# Minibinder mutations against a desulfoferrodoxin ferrous iron-binding domain-containing protein

The target was a desulfoferrodoxin ferrous iron-binding domain-containing protein from Bacteroidota.

Target sequence: MKKIILPFIFLTLFALASKADPAKKVNLIYKSDTLSIEIVHPVKNANDHYIDLIIVLIDDKEFKTYKPKKQTNINAELMKIVIPKLKKGSEIVVKTRCNQFGNKNGSLDVQ

Starting binder sequence: SALREFRRENRREFRQRVRDLLRRGGSREEGEEILHAYADPPADDPDPEFLRFVRAFAALLAA

In silico complex, binder last:
Amino acid sequence: MKKIILPFIFLTLFALASKADPAKKVNLIYKSDTLSIEIVHPVKNANDHYIDLIIVLIDDKEFKTYKPKKQTNINAELMKIVIPKLKKGSEIVVKTRCNQFGNKNGSLDVQ
Amino acid sequence: SALREFRRENRREFRQRVRDLLRRGGSREEGEEILHAYADPPADDPDPEFLRFVRAFAALLAA
Repeated sequence: MKKIILPFIFLTLFALASKADPAKKVNLIYKSDTLSIEIVHPVKNANDHYIDLIIVLIDDKEFKTYKPKKQTNINAELMKIVIPKLKKGSEIVVKTRCNQFGNKNGSLDVQ
Repeated sequence: SALREFRRENRREFRQRVRDLLRRGGSREEGEEILHAYADPPADDPDPEFLRFVRAFAALLAA
């Protein structure tokens, strides 16, 4: 076997070890100018398995991006964001990604 | 932008997982899990090439 095959086997094994594990649910509450985000994502170790990207969109426009390096706890990523002056009928979308890959969105129409 | 990078990475990952599944002959259930995990919701991505790819894979799973 050629020496090139060894690096290829290593990359293939590395790719096969990656499994998607999206969040179960993204719960959003907007109250008193504060968006509360609960990303339900049960994990065994919050330091090595976590939500690594959170993108907040307001009326289809990027508002804020977060890149956590660990999860709040073994059940969820939890976040509160102050967003003043949202009008009734505005739409909040939160896009989430797990560091083991997998996406889950949540949305909320402001009351 | 972070949204553009997220979409680009998502497209790459989805295509790679579909390719790997087809090469090893994975199950319909594994394919549905890939679809659910990487393309939620697929209509939200503006790239028409990606949307066609997602729809073609979904049709394959339904057959």

All structures and effects on binding described here are computed estimates, and none has been tested by experiment.

## Round 1: S1Y

Taken alone, the S1Y variant may well bind less tightly than the reference (the best design so far, here the starting binder). Ser1, at the binder's N-terminus, had hydrogen-bonded to the target's Glu62, whereas Tyr1 only grazed that residue. The long aromatic side chain probably could not place its hydroxyl where the short serine had. The mutation was dropped.

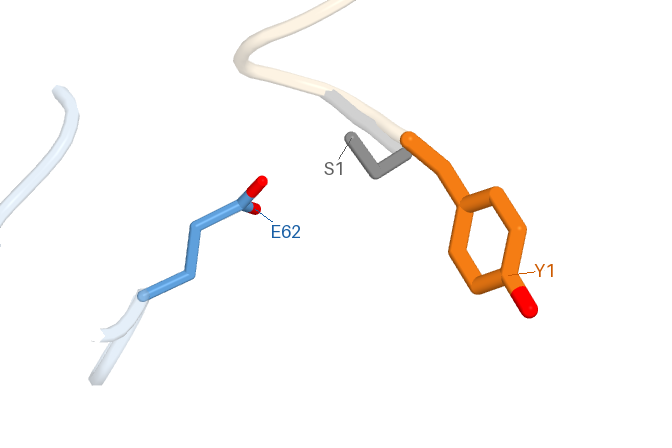
S1Y beside the target's Glu62, with the old side chain in gray, the new one in orange and target residues in blue. The close-ups each come from a single predicted structure, whose polar contacts are dashed; the text goes by what most predictions agree on, which may be fewer bonds.

## Round 2: L3R

The predicted verdict on L3R was strongly destabilizing for binding. Leu3, in the binder's first helix, had rested against the target's Glu62 and Lys95 and made a backbone hydrogen bond to Glu62. The variant could not be placed reliably on the target, so any explanation is an inference: arginine may have been too long for this spot, or repelled by Lys95. Leu3 stayed.

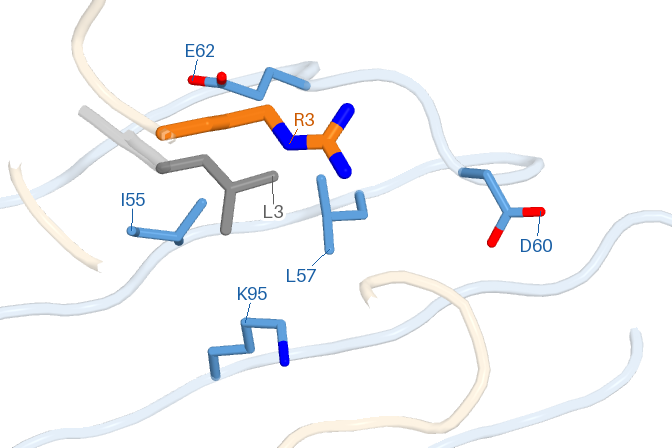
L3R laid onto the earlier design's pose, with the target's Ile55, Leu57, Asp60, Glu62 and Lys95.

## Round 3: L3Y, E13K and A37D

The computed binding call for L3Y, E13K and A37D together was a large loss. In the reference, Leu3 lay against the target's Glu62 and Lys95, and Glu13 against its Phe101. Ala37, in the binder's second helix, touched the target's Pro22 and shared a backbone-to-backbone hydrogen bond with its Asn103.

No dependable binding mode emerged. A bulkier ring, a reversed charge and a new carboxylate at a small nonpolar contact could each have done harm, and their effects could not be separated. None was kept.

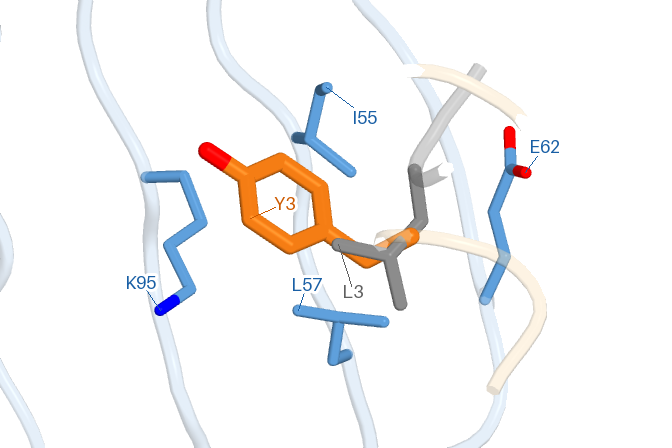
L3Y with the target's Ile55, Leu57, Glu62 and Lys95.

## Round 4: A37M

A37M destabilized the modeled complex. Met37 kept alanine's contact with the target's Pro22 and the backbone bond to Asn103, and it also reached Ala20. Elsewhere, the binder's Asp40 gained a salt bridge to the target's Lys104, while the binder's Arg17 lost its hydrogen bond to the backbone of the target's Ser18. Making room for methionine may have cost more than the added contacts returned. Ala37 was retained.

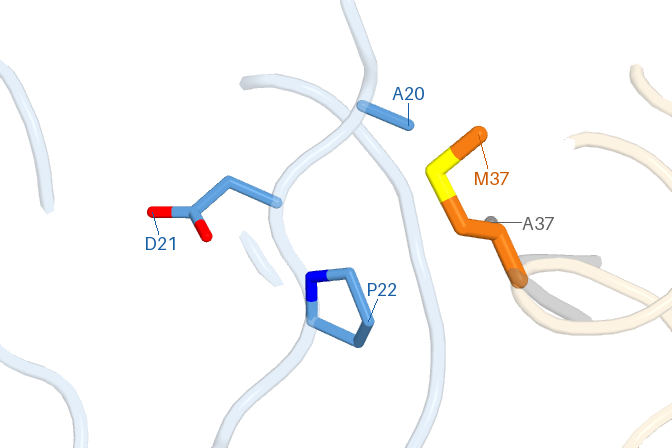
A37M near the target's Ala20, Asp21 and Pro22, with the old binder laid onto the new pose.

## Round 5: R17W

Introducing R17W lowered the binder's predicted affinity. Arg17, in the first helix, had hydrogen-bonded to the backbone of Ser18 in a target loop. Tryptophan instead lay against Ser18 and Lys19 without that bond. This suggested that the loop was better served by a flexible hydrogen-bond donor than by a broad ring, and the reference was unchanged.

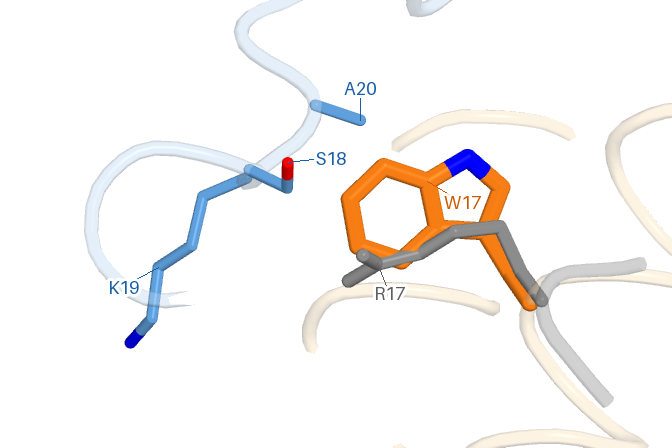
R17W beside the target's Ser18, Lys19 and Ala20.

## Round 6: D40S

In models of the complex, the D40S variant bound less favorably than the reference. Asp40, in the second helix, had only brushed the target's Lys104 and Asn105, and Ser40 made no lasting contact. Although the original contact was light, its negative charge may have helped near Lys104, since electrostatic attraction does not require close packing. Asp40 stayed.

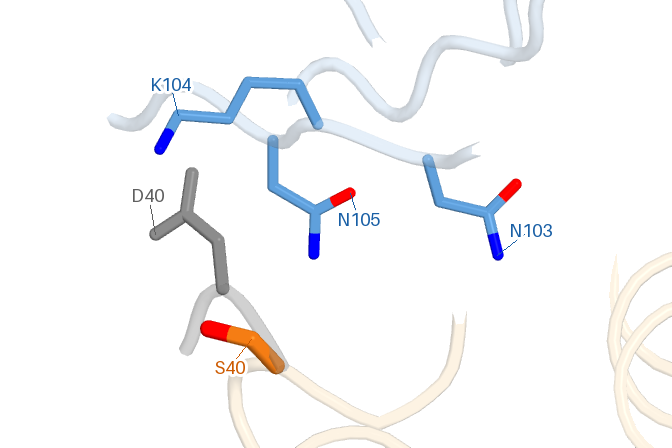
D40S with the target's Asn103, Lys104 and Asn105.

## Round 7: E13L, A37M and D40H

The variant combining E13L, A37M and D40H may well bind far less tightly than the reference. It altered the binder residues facing the target's Phe101, Pro22 and Lys104, respectively, and its position on the target became uncertain. A37M had already been unfavorable alone, as had removing the acid at position 40, so both were plausible contributors. The effect of E13L could not be isolated. All were discarded.

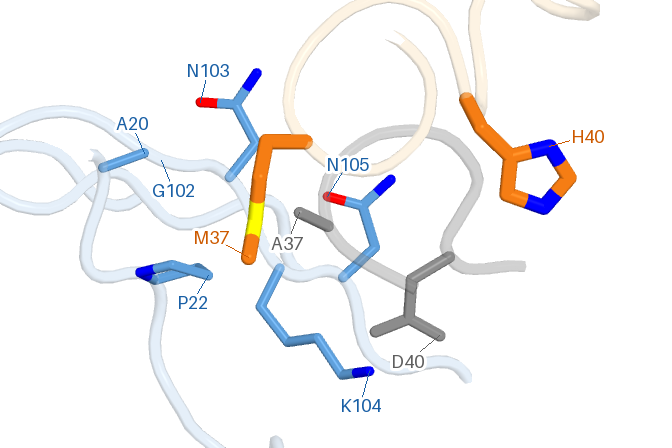
A37M and D40H with the target's Ala20, Pro22, Gly102, Asn103, Lys104 and Asn105.

## Round 8: D44M

For D44M, the modeled verdict was destabilizing for binding. Asp44, in a binder loop, had formed a salt bridge with the target's Lys95. Uncharged Met44 found no persistent partner, and the binder shifted on the target. The charge pair had probably helped hold the binder in position, and Asp44 was kept.

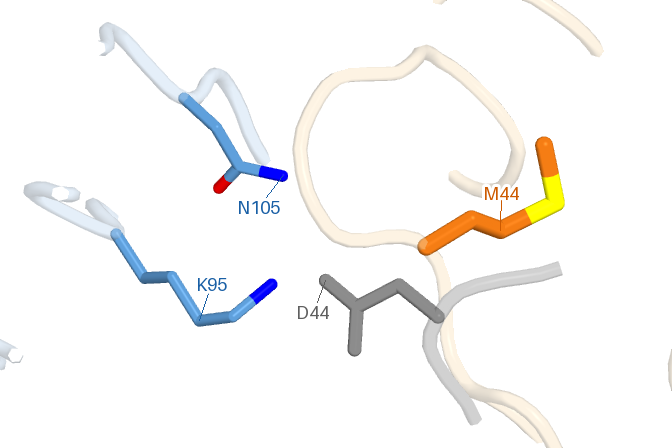
D44M with the target's Lys95 and Asn105.

## Round 9: A2E

The predicted binding call for A2E was a gain. Ala2, at the start of the first helix, had touched the target's Thr65. Glu2 preserved that contact, added a backbone hydrogen bond to Glu62 and formed a salt bridge with Lys67 in a target loop. Glutamate apparently had the length and charge to reach a partner that alanine could not. Acidic residues also tend to stabilize the N-terminal end of a helix. This variant became the reference.

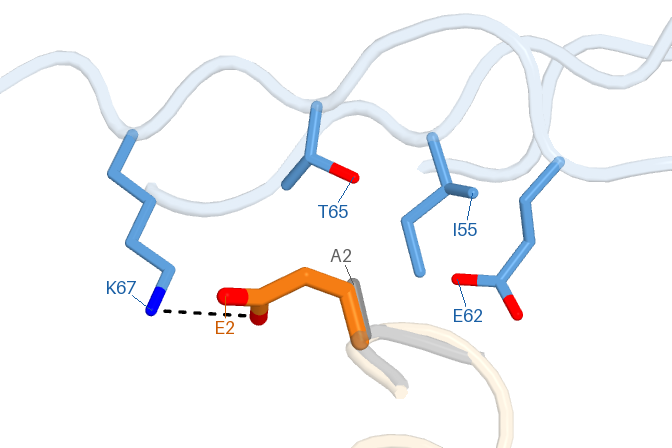
A2E with the target's Ile55, Glu62, Thr65 and Lys67, with the old binder laid onto the new pose.

## Round 10: R28A

R28A left the computed stability of the complex about the same. Neither arginine nor alanine at this position in the second helix made sustained contact with the target, which probably explains why removing a long, charged side chain mattered so little. The mutation was not carried forward.

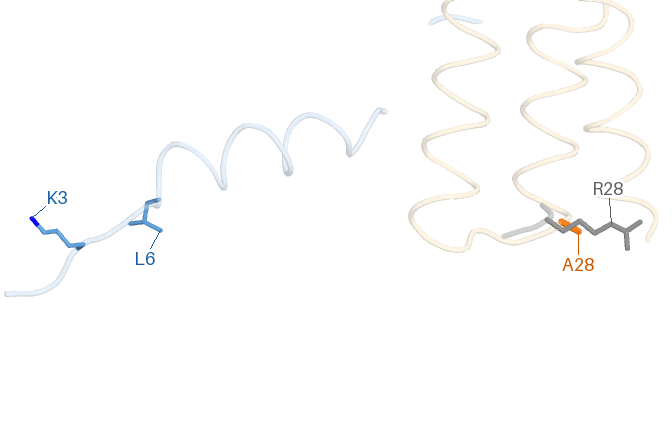
R28A with the target's Lys3 and Leu6.

## Round 11: L21F, E33H and P41G

Introducing L21F, E33H and P41G together raised the predicted affinity. Binder position 21, in the first helix, stayed clear of the target with either residue. In the second helix, Gly41 skimmed the target's Asn105 just as proline had. Position 33 changed partners: glutamate had formed a salt bridge with the target's Lys19, while histidine lay against Phe101.

The binder also shifted. Its Ile34 and Ala37 came against Phe101, while its Glu13 left that ring and its Tyr38 left the target's Ala20. The hydrogen bond from its Arg17 moved from the target's Ser18 backbone to that of Gln100. Closer packing of the second helix around Phe101 may have helped, but no single mutation could be credited. All three entered the reference.

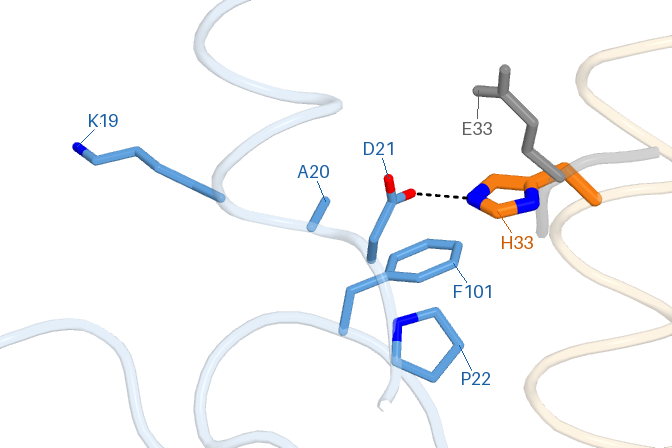
E33H with the target's Lys19, Ala20, Asp21, Pro22 and Phe101.

## Round 12: S1R, E2A and N10E

With S1R, E2A and N10E, the modeled binder bound far less favorably than the reference. Arg1 bonded to the target's Glu62 through its backbone, in place of serine's hydrogen bond. Ala2 kept the backbone bond to Glu62 and the contact with Thr65, but lost the salt bridge to Lys67. In the first helix, Asn10 had hydrogen-bonded to the target's Asn103, whereas Glu10 leaned on Arg97 without forming a salt bridge.

The binder's Leu3 gained contact with the target's Leu57, and its Phe6 lost contact with Asn103. E2A undid an earlier gain and probably contributed, as may the loss of asparagine's amide, which can both donate and accept hydrogen bonds. The set was rejected.

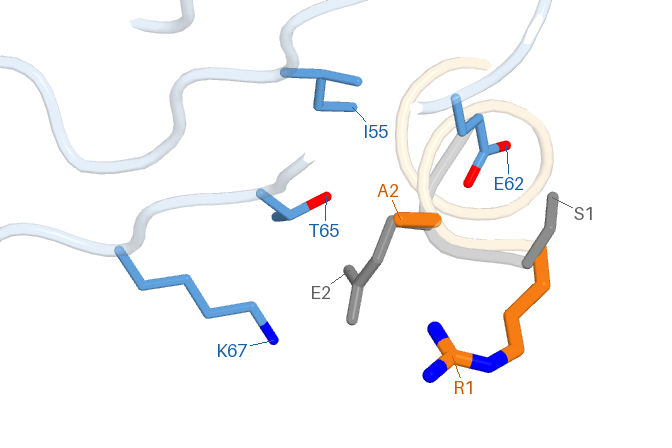
E2A and S1R with the target's Ile55, Glu62, Thr65 and Lys67.

## Round 13: E9Q

Taken alone, E9Q may well leave binding about as tight as in the reference. Glu9, in the first helix, had formed a salt bridge with the target's Arg97, and Gln9 hydrogen-bonded to the same residue. A polar partner of similar length seemed sufficient, even without the charge. The reference kept Glu9.

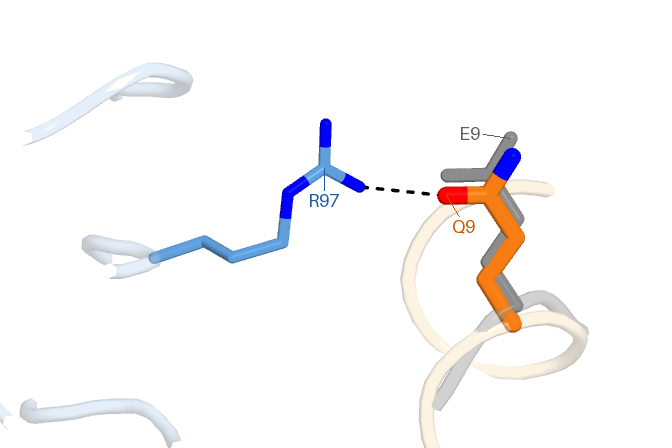
E9Q beside the target's Arg97.

## Round 14: E2H, F6N and N10E

The computed verdict on E2H, F6N and N10E together was strongly destabilizing for binding. Phe6, in the first helix, had lain across the target's strands, touching Leu53, Ile55, Lys95, Arg97 and Asn103. Small, polar asparagine would be a poor substitute on that patch of aliphatic side chains. The other mutations removed the binder's partners for the target's Lys67 and Asn103. With no reliable placement for the variant, the loss could not be traced to any one mutation, and none was adopted.

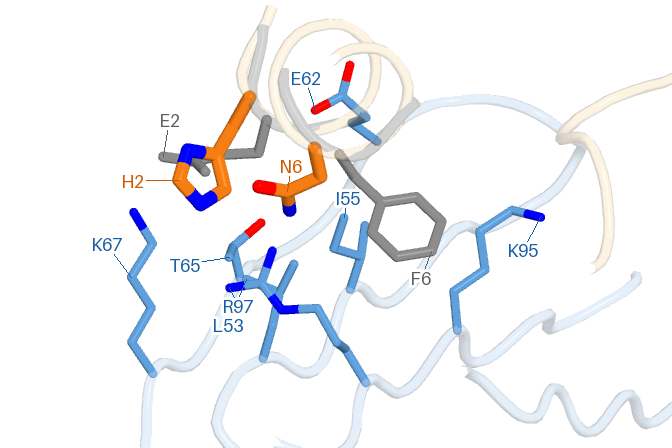
F6N and E2H laid onto the earlier design's pose, with the target's Leu53, Ile55, Glu62, Thr65, Lys67, Lys95 and Arg97.

## Round 15: P42A

For P42A, the modeled binding call was a gain. Position 42, in the second helix, had no steady contact with the target before or after. Elsewhere, the binder's Glu13 returned to the target's Phe101, while its Arg17, Ile34 and Ala37 left that ring. Arg17 regained its bond to the target's Ser18 backbone and settled against Ala20.

These exchanges did not clearly explain the gain. Alanine restores the backbone NH that proline lacks, so it may have let the helix adopt a more suitable shape. The variant became the reference.

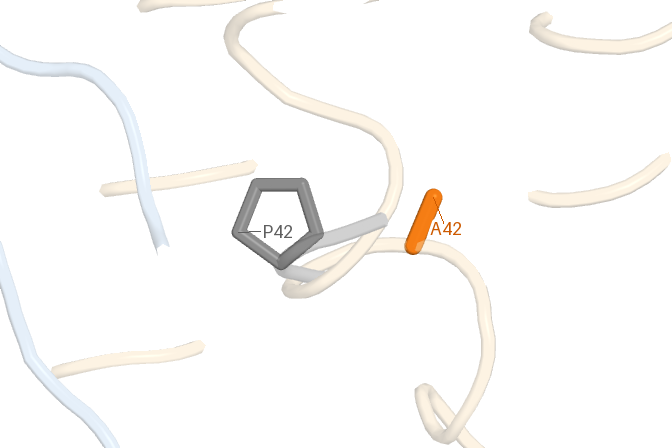
P42A with the old binder laid onto the new pose, and no target residue close enough to be drawn.

## Round 16: E13D

E13D left the predicted stability of the complex essentially unchanged. The shorter Asp13 still touched the target's Phe101, and the binder's Glu9 now touched it too. This site apparently tolerated either length of acidic side chain. Glu13 remained in the reference.

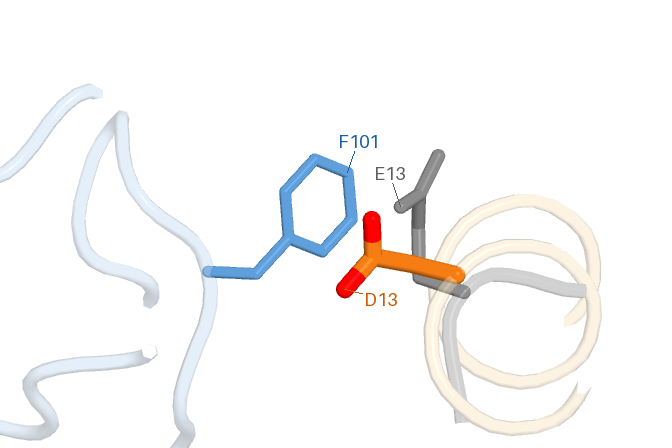
E13D beside the target's Phe101.

## Round 17: L3V, F6Y and E9M

Introducing L3V, F6Y and E9M sharply lowered the predicted affinity, and no trustworthy pose was found. All three lay on the face of the first helix that met the target's strands. Valine shortened the side chain against Glu62 and Lys95, tyrosine added a hydroxyl to the ring over Leu53 and Ile55, and methionine removed the polar partner of Arg97. Any of these could have contributed, and the set was dropped.

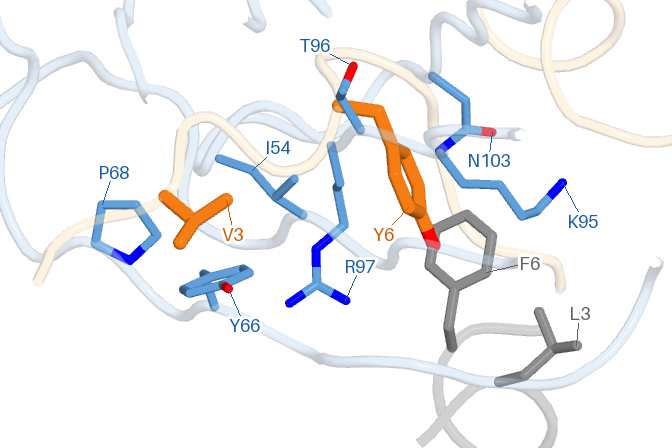
F6Y and L3V laid onto the earlier design's pose, with the target's Ile54, Tyr66, Pro68, Lys95, Thr96, Arg97 and Asn103.

## The resulting design

The best design carried A2E, L21F, E33H, P41G and P42A. It was predicted to bind far better than the starting binder, and its interface was modeled with confidence.

Final binder sequence: SELREFRRENRREFRQRVRDFLRRGGSREEGEHILHAYADGAADDPDPEFLRFVRAFAALLAA

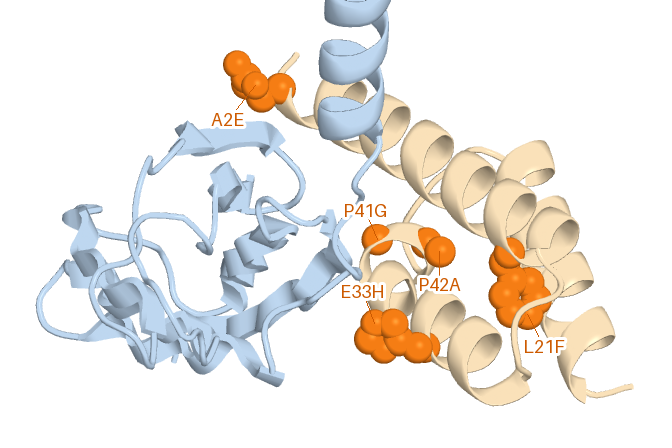
The final complex, with the target in pale blue, the binder in pale orange and the side chains that differ from the start as orange spheres.

## What this target wants from a binder

On the binder's first helix, the predictions favored keeping Leu3 against the target's Glu62 and Lys95, and Phe6 over its Leu53 and Ile55. Every variant that changed either fared far worse, although only L3R was tried alone. Around them, the models favored small, polar Ser1 for the target's Glu62 and Arg17 as a donor to the target's loop backbone. Asn10, paired with the target's Asn103, also seemed worth keeping, though it was only changed in combinations.

The predictions also favored acidic binder residues near the target's lysines: Glu2 for Lys67, Asp40 near Lys104 and Asp44 for Lys95. Charge was not always needed, since binder position 9 accepted glutamate or glutamine opposite the target's Arg97. Position 13 accepted either acid against the target's Phe101.

On the second helix, the models favored a small Ala37 against the target's Pro22, with its backbone bonded to Asn103, and alanine over proline at position 42. The binder's Phe21, His33 and Gly41 were supported only as a set, with His33 ending up against the target's Lys19 and bonded to the Ala20 backbone. Overall, the predictions argued against bulky replacements at binder positions 1, 3, 17 and 37, and against giving up the acids at positions 2, 40 and 44.